Engineer: The target is an HTH arsR-type domain-containing protein from Bacteroidota.

Target sequence: MSEELVNQNELEKAAFVLKTIAHPTRLAIIDYLGKVGRKSVSEISADLKLEQSLTSHHLSTMKLKGVLGSAREGKNMYYFLKLLEVTQILSCIDNCKLTFSIND

Starting minibinder sequence: SPMTEEQFKFLVAMFLVALKEIIENKEEAIKKIGKKQFKEAEKLYKEMKDINKNEENPLEKMRKYVKKYKLKLFAFLLAAILYLAAKQ

Predicted starting complex, target first:
């Protein structure tokens, strides 16, 4: 073992995930799925008042990059948070009320 | 509810990446979070990098460190995410 707890490959993967979730629409989707569990594209787009094609694009991108998972049940594709670590970040937002957003 | 070792290591990786982003963008970071918070981010980054390297029982030491500084680490992680999101 190289004796590093977290190696360069793990750091690079984390950087891609961080860059992936750092988008206003994607953060909204992640927060929503963290609260409701799993939902289809049409349910997510309806509840967040987003266009369905835009929603599908964000969901597929976040699935490809490992943030979300998906499962087919019948004719519907459902999306859910795969990286539960991301939920803890959003829980901190709800509890901490960071001053950084006030200064902008 | 308890994090697996793999999940915890990924969280640590996210903290390290976020802190590095703040440090590498010093002037923008100081404008957003202030000089005092910037220096604190530098301290956390250095200490976490030291624990991450070849120390005896780095996992246990990192678990204690993250527990001690949990709120600050998540605050800096969130700040980095919001900063990157605002650039879009």
């Amino acid at each position: 073992m190289s004796e590093e707890l977290v190696n360069q490959n793990e750091l690079e993967k984390a950087a891609f995930v961080l860059k992936t979730i750092a988008h206003p629409t994607r953060l909204a989707i992640i927060d929503y799925l963290g609260k409701v569990g799993r939902k289809s594209v049409s349910e997510i787009s309806a509840d967040l008042k987003l266009e369905q094609s835009l929603t599908s694009h964000h969901l597929s991108t976040m699935k490809l990059k490992g943030v979300l998972g998906s499962a087919r049940e019948g004719k519907n594709m459902y999306y859910f948070l795969k990286l539960l670590e991301v939920t803890q970040i959003l829980s901190c937002i709800d509890n901490c009320k960071l001053t950084f957003s006030i200064n902008d | 509810s308890p994090m697996t070792e793999e999940q915890f290591k990924f969280l640590v990786a996210m903290f390290l990446v976020a802190l590095k982003e703040i440090i590498e963008n010093k002037e923008e970071a100081i404008k957003k979070i202030g000089k005092k918070q910037f220096k604190e981010a530098e301290k956390l980054y250095k200490e976490m990098k030291d624990i991450n390297k070849n120390e005896e029982n780095p996992l246990e030491k990192m678990r204690k460190y993250v527990k001690k500084y949990k709120l600050k680490l998540f605050a800096f992680l969130l700040a980095a995410i919001l900063y990157l999101a605002a650039k879009q």

Analyst: Every structure and effect described here is computed by prediction rather than measured.

Engineer: What do T to S at position 4 and R to K at position 63 do to the starting binder?

Analyst: They are predicted to be neutral. Both are conservative, and neither position, in the opening loop or helix 4, holds a steady target contact before or after. The starting design remains the reference.

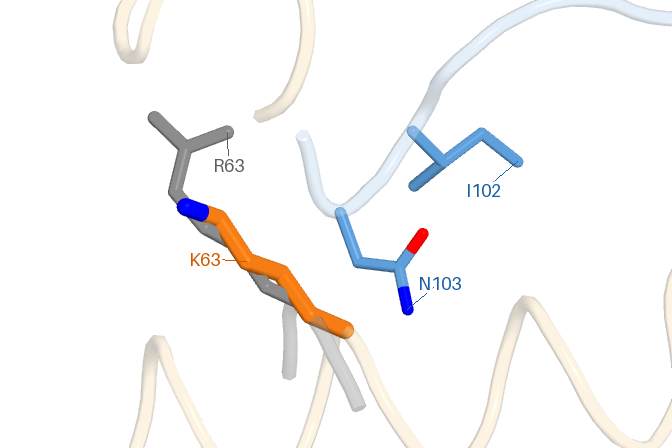
R to K at position 63 near target I102 and N103, with the old side chain gray, the new one orange and target residues blue. The close-ups each come from a single predicted structure, whose polar contacts are dashed; only those that persist from model to model count as bonds in the text.

Engineer: How about A to H at position 79 with I to M at position 81?

Analyst: No change is expected. In helix 4, I81 lies against target L18, A22, L27 and I89. M81 keeps only L18 and L27, but is still hydrophobic, which may suffice. H79 gives up a marginal contact with target F100.

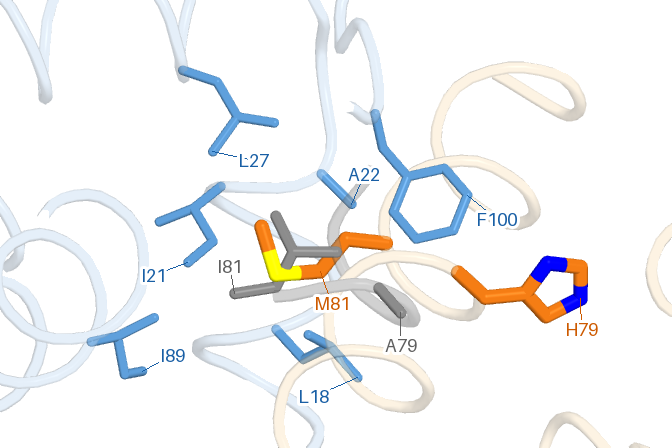
I to M at position 81 and A to H at position 79, with target L18, A22, L27, I89 and F100.

Engineer: And N to D at position 52 with F to H at position 74?

Analyst: The predicted effect is neutral. In helix 3, D52 still hydrogen-bonds to the backbone of target L5 and V6, although it loses the backbone-to-backbone bond and brings negative charge near target E4. In helix 4, H74 keeps target I89 and C92 but loses Q88.

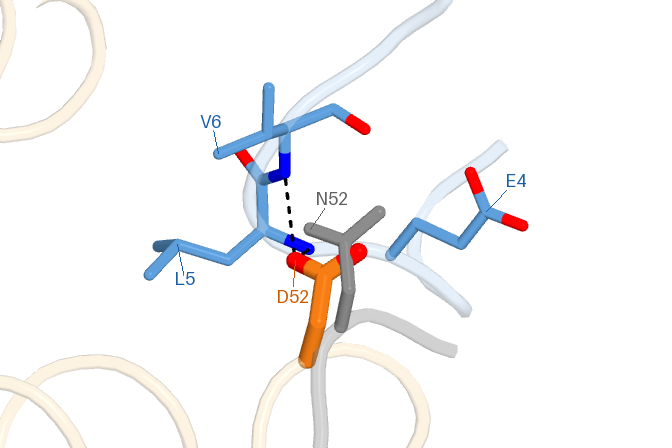
N to D at position 52, with target E4, L5 and V6.

Engineer: What follows from L to Q at position 11 and F to W at position 74?

Analyst: The design performs like the reference in silico. In helix 1, Q11 turns a glancing contact with target Q88 into a hydrogen bond, while the bulkier W74 retains only target C92. Gain and loss may cancel.

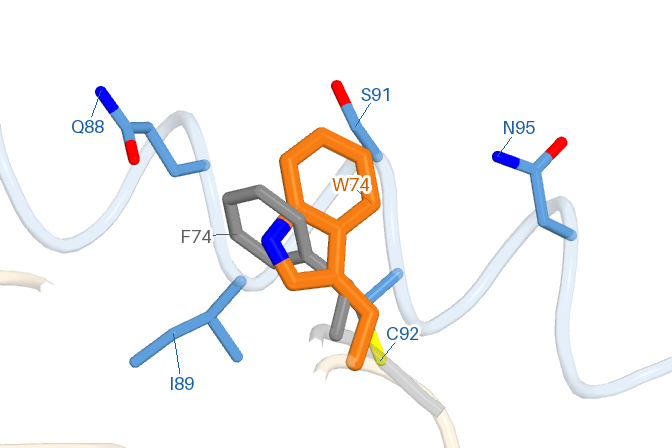
F to W at position 74, with target Q88, I89 and C92.

Engineer: Take K to E at position 9 and A to R at position 75.

Analyst: Together they are predicted to be harmless. E9 still touches target L5, but loses the hydrogen bond to its backbone, and like charges replace the salt bridge with target E10. R75 reaches target C96. That salt bridge may be dispensable, or its loss offset.

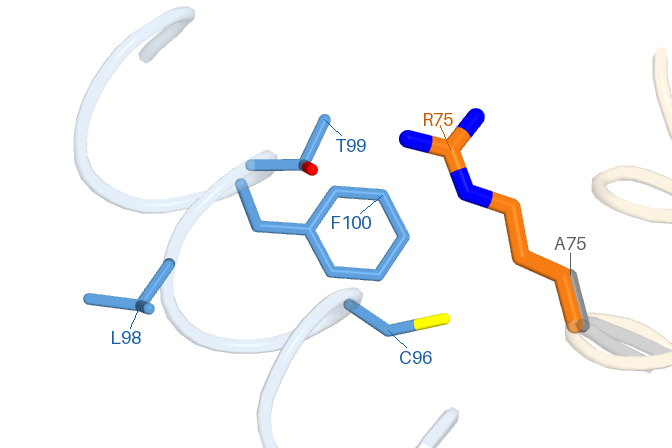
A to R at position 75, with target C96 and F100.

Engineer: What about Q to T at position 7 and P to K at position 58?

Analyst: They are expected neither to help nor to hurt. The shorter T7 touches target Q88 instead of E85. K58 leans on target L5 and hydrogen-bonds to the E3 backbone, while binder F74 and I81 lose target I89.

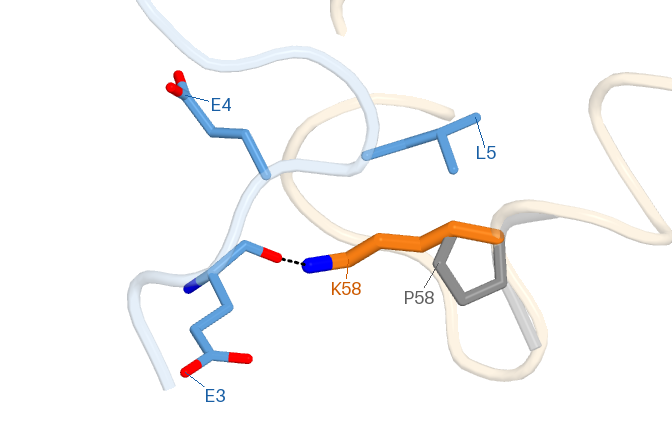
P to K at position 58, with target E3, E4 and L5 and the old binder overlaid on the new pose.

Engineer: How do A to F at position 13 and A to E at position 85 fare?

Analyst: They are predicted to be strongly deleterious, and no reliable bound arrangement emerges. Binder A13 sits against target L11, and A85 against target A22 and H23. A ring or a charged side chain may not fit where a methyl group does, but either substitution could be responsible.

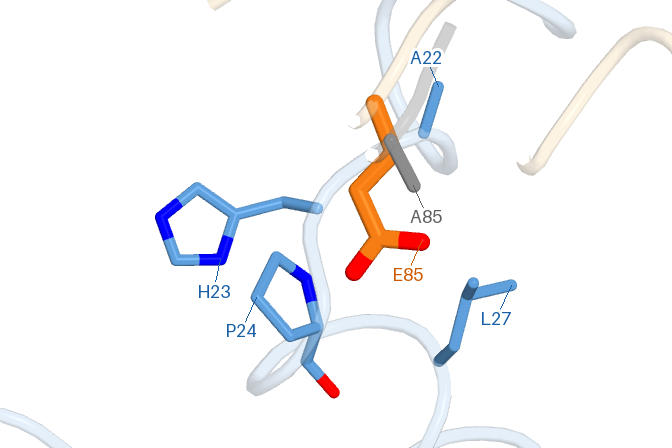
A to E at position 85, with target A22 and H23.

Engineer: And Q to Y at position 7 with N to F at position 52?

Analyst: This design underperforms in silico. Y7 adds target L84 to its E85 contact. F52 touches target E4, L5 and V6, but the backbone hydrogen bonds disappear, as do binder K9's hydrogen bond and salt bridge. Since D52 keeps some backbone bonding without penalty, this position plausibly needs a polar side chain, though Y7 may share the blame.

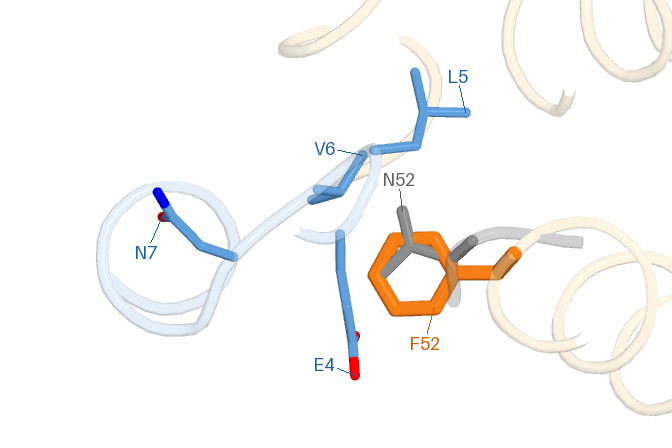
N to F at position 52, with target E4, L5 and V6.

Engineer: What happens with L to Y at position 59 and L to A at position 78?

Analyst: The pair is predicted to be neutral. Y59 still rests on target L5. A78 keeps target I93 and adds C92 and C96, perhaps because the smaller side chain lets helix 4 approach more closely.

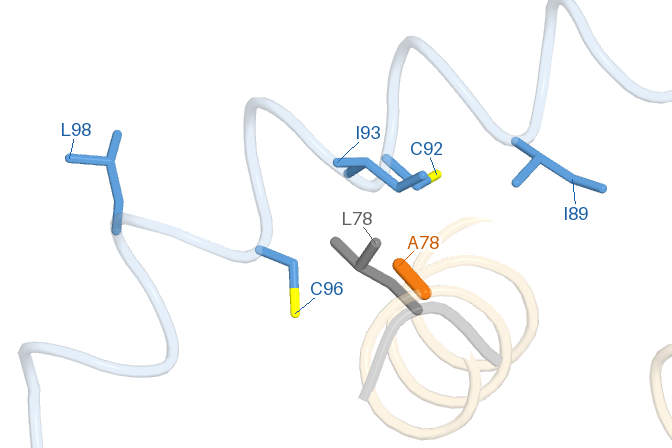
L to A at position 78, with target C92, I93 and C96.

Engineer: Consider L to F at position 16 and A to L at position 75.

Analyst: Their predicted effect is negligible. F16 keeps target L11 and adds V6, while L75 reaches target C96. The extra hydrophobic bulk seems tolerated but unrewarded.

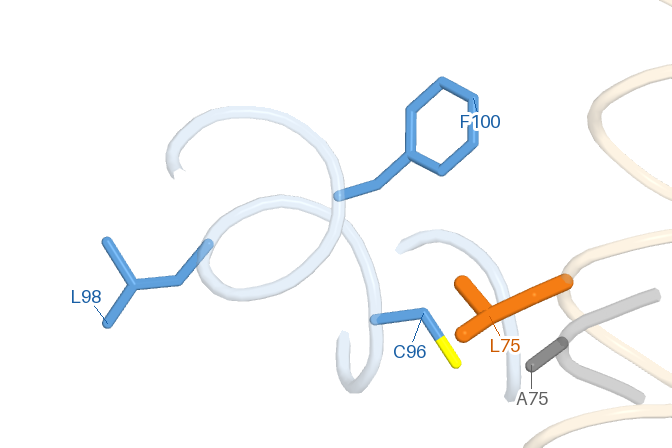
A to L at position 75, with target C96 and F100.

Engineer: What about Y to H at position 69 and L to A at position 77?

Analyst: The design outperforms the reference in silico and replaces it, so both substitutions carry forward. Position 69 has no steady target contact either way. A77 keeps target I89 but releases L18. Binder M3, L11 and M14 gain target Q88, I89 and A14, respectively, while I81 loses A22 and I89. Less bulk at 77 may let helix 1 settle against the target, although H69 could contribute indirectly.

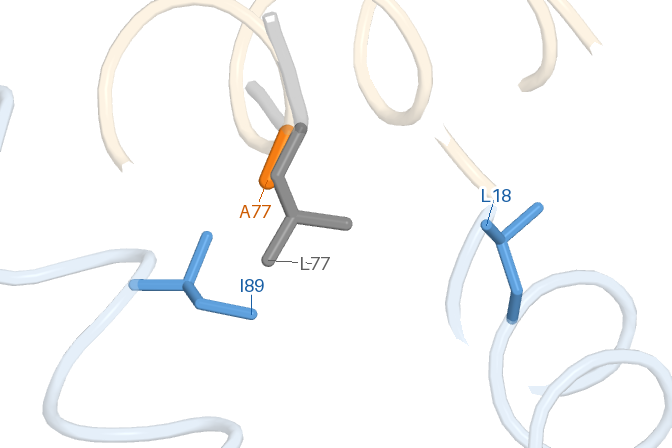
L to A at position 77, with target L18 and I89.

Engineer: And K to F at position 9 with A to Q at position 13?

Analyst: They are expected to hurt badly. F9 still touches target L5 but forms neither the hydrogen bond nor the salt bridge. Q13 presses on target V6 and E10, which alanine only grazes. E9 loses the same polar contacts without penalty, so I suspect crowding at 13, though the ring at 9 may matter too.

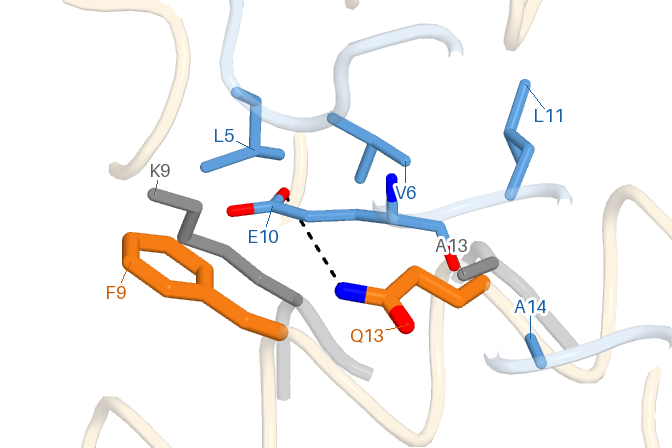
A to Q at position 13 and K to F at position 9, with target L5, V6 and E10.

Engineer: How about L to R at position 71 and L to I at position 84?

Analyst: Both together are predicted to be harmless. R71 only skims target C96, K97 and T99. I84 keeps target A22 and loses L18, which binder V17 picks up, perhaps compensating.

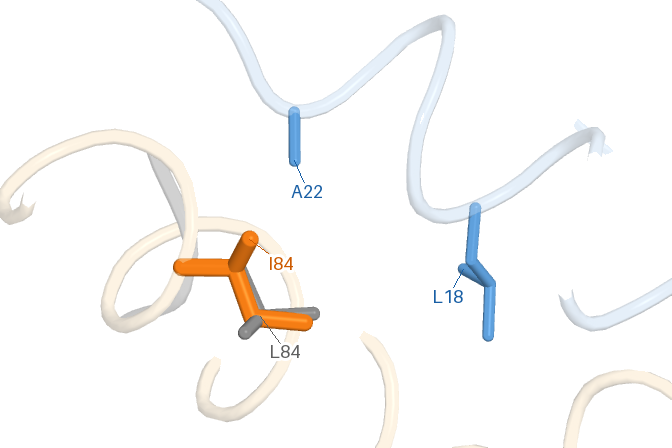
L to I at position 84, with target L18 and A22.

Engineer: What comes of A to V at position 13 and A to Q at position 75?

Analyst: The predicted effect is strongly negative. V13 pushes against target V6, E10, L11 and A14, and binder V12 loses V6. Q75 touches target L98 and F100 and hydrogen-bonds to T99 and the K97 backbone, yet this does not rescue the design. Position 75 tolerates R and L, whereas every design enlarging A13 fares far worse. That suggests little room at 13, although none changes it alone.

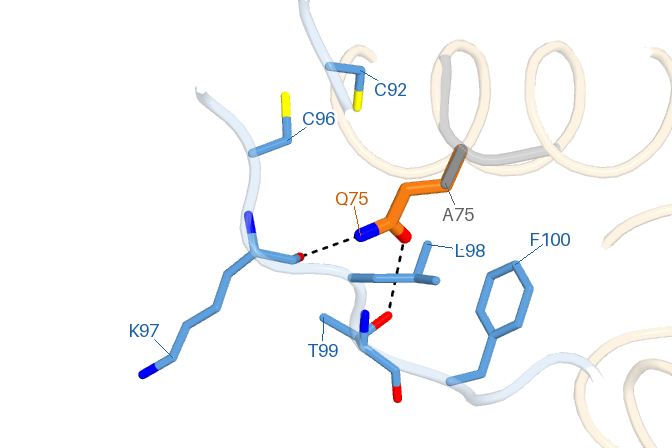
A to Q at position 75, with target K97, L98, T99 and F100.

Engineer: Take F to M at position 10 and F to M at position 74.

Analyst: These are predicted to be beneficial, and the design becomes the reference. M10 keeps target A14 and E85 while releasing K13 and V17. M74 keeps target Q88 and C92 and trades I89 for S91. Binder L11 gains target Q88, and M14 gains L18. Flexible methionines may fit these helical surfaces better than rigid rings, but neither can take the credit alone.

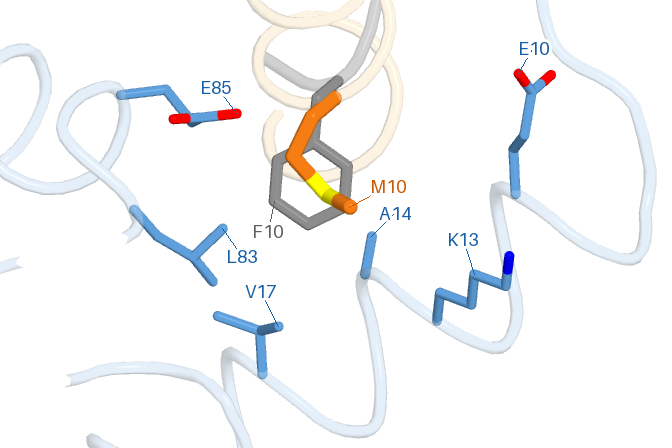
F to M at position 10, with target K13, A14, V17 and E85.

Engineer: And M to L at position 14 with N to D at position 57?

Analyst: The design matches the reference in silico. L14 keeps target A14 and I89 and exchanges L18 and E85 for V17, so another aliphatic side chain apparently serves. Loop position 57 has no lasting target contact in either form.

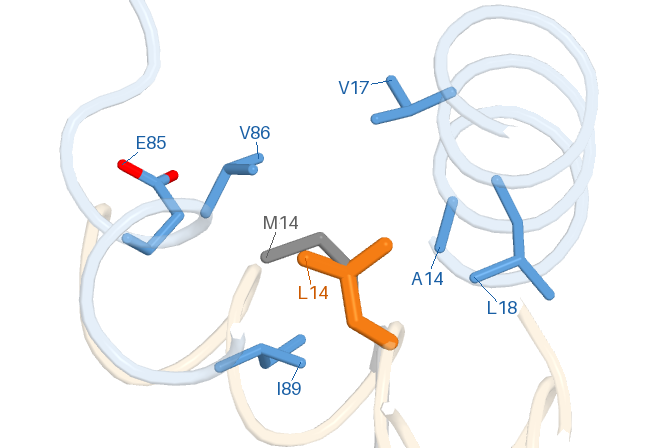
M to L at position 14, with target A14, V17, L18, E85 and I89.

Engineer: What do Q to R at position 7 and A to V at position 77 do?

Analyst: They are predicted to be harmful. R7 touches target L84 and E85, with no salt bridge. V77 still meets target I89, but binder L11 and K70 lose target Q88, including K70's hydrogen bond. Crowding at either site is plausible: alanine at 77 accompanies a gain over leucine, and bulky R and Y at 7 both accompany losses, unlike T.

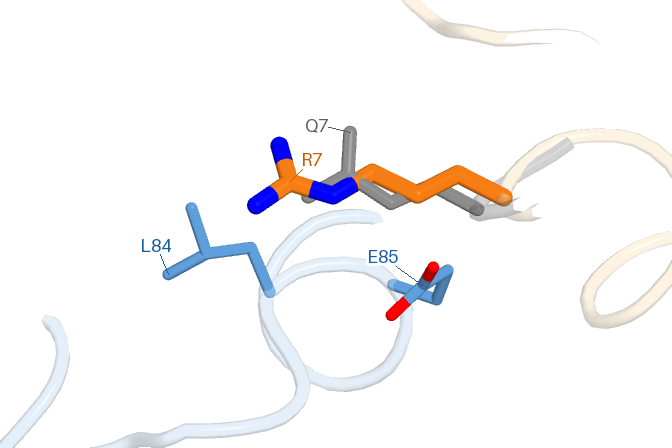
Q to R at position 7, with target L84 and E85.

Engineer: How about E to D at position 27 and Q to N at position 37?

Analyst: No net effect is predicted. Position 27, in helix 2, still makes no steady target contact. N37, in helix 3, gains target F100, while binder M74 loses S91.

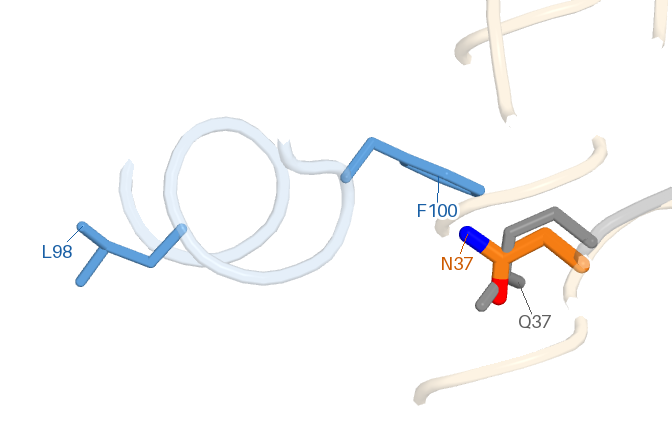
Q to N at position 37, with target L98 and F100.

Engineer: Which design is best overall?

Analyst: The reference carrying M10, H69, M74 and A77. It outperforms the start in silico, with a confidently predicted interface.

Its sequence is: SPMTEEQFKMLVAMFLVALKEIIENKEEAIKKIGKKQFKEAEKLYKEMKDINKNEENPLEKMRKYVKKHKLKLMAFALAAILYLAAKQ

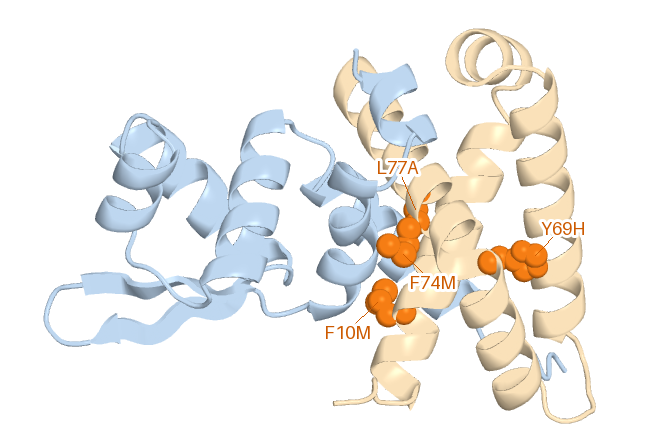
The whole final complex, with the target pale blue, the binder pale orange and the side chains that differ from the start as orange spheres.

Engineer: What does this target want from a binder?

Analyst: The predictions favor a close hydrophobic fit from helices 1 and 4. Binder M14, L16, V17 and I81 cover target L11, A14, A15, L18, A22 and L27, while M74, A77 and L78 cover Q88, I89, C92 and I93. They favor methionines at 10 and 74 as a pair, alanine at 13 and probably at 77 and 85, and a small polar side chain at 52 to hydrogen-bond with the backbone of target L5 and V6.

They argue most strongly against enlarging position 13, and more tentatively against bulk at 7 and 77, a ring at 52 or a glutamate at 85. Extra contacts around target C96 to F100 bring no predicted gain. Because the substitutions all come in pairs, these preferences for single positions remain inferences.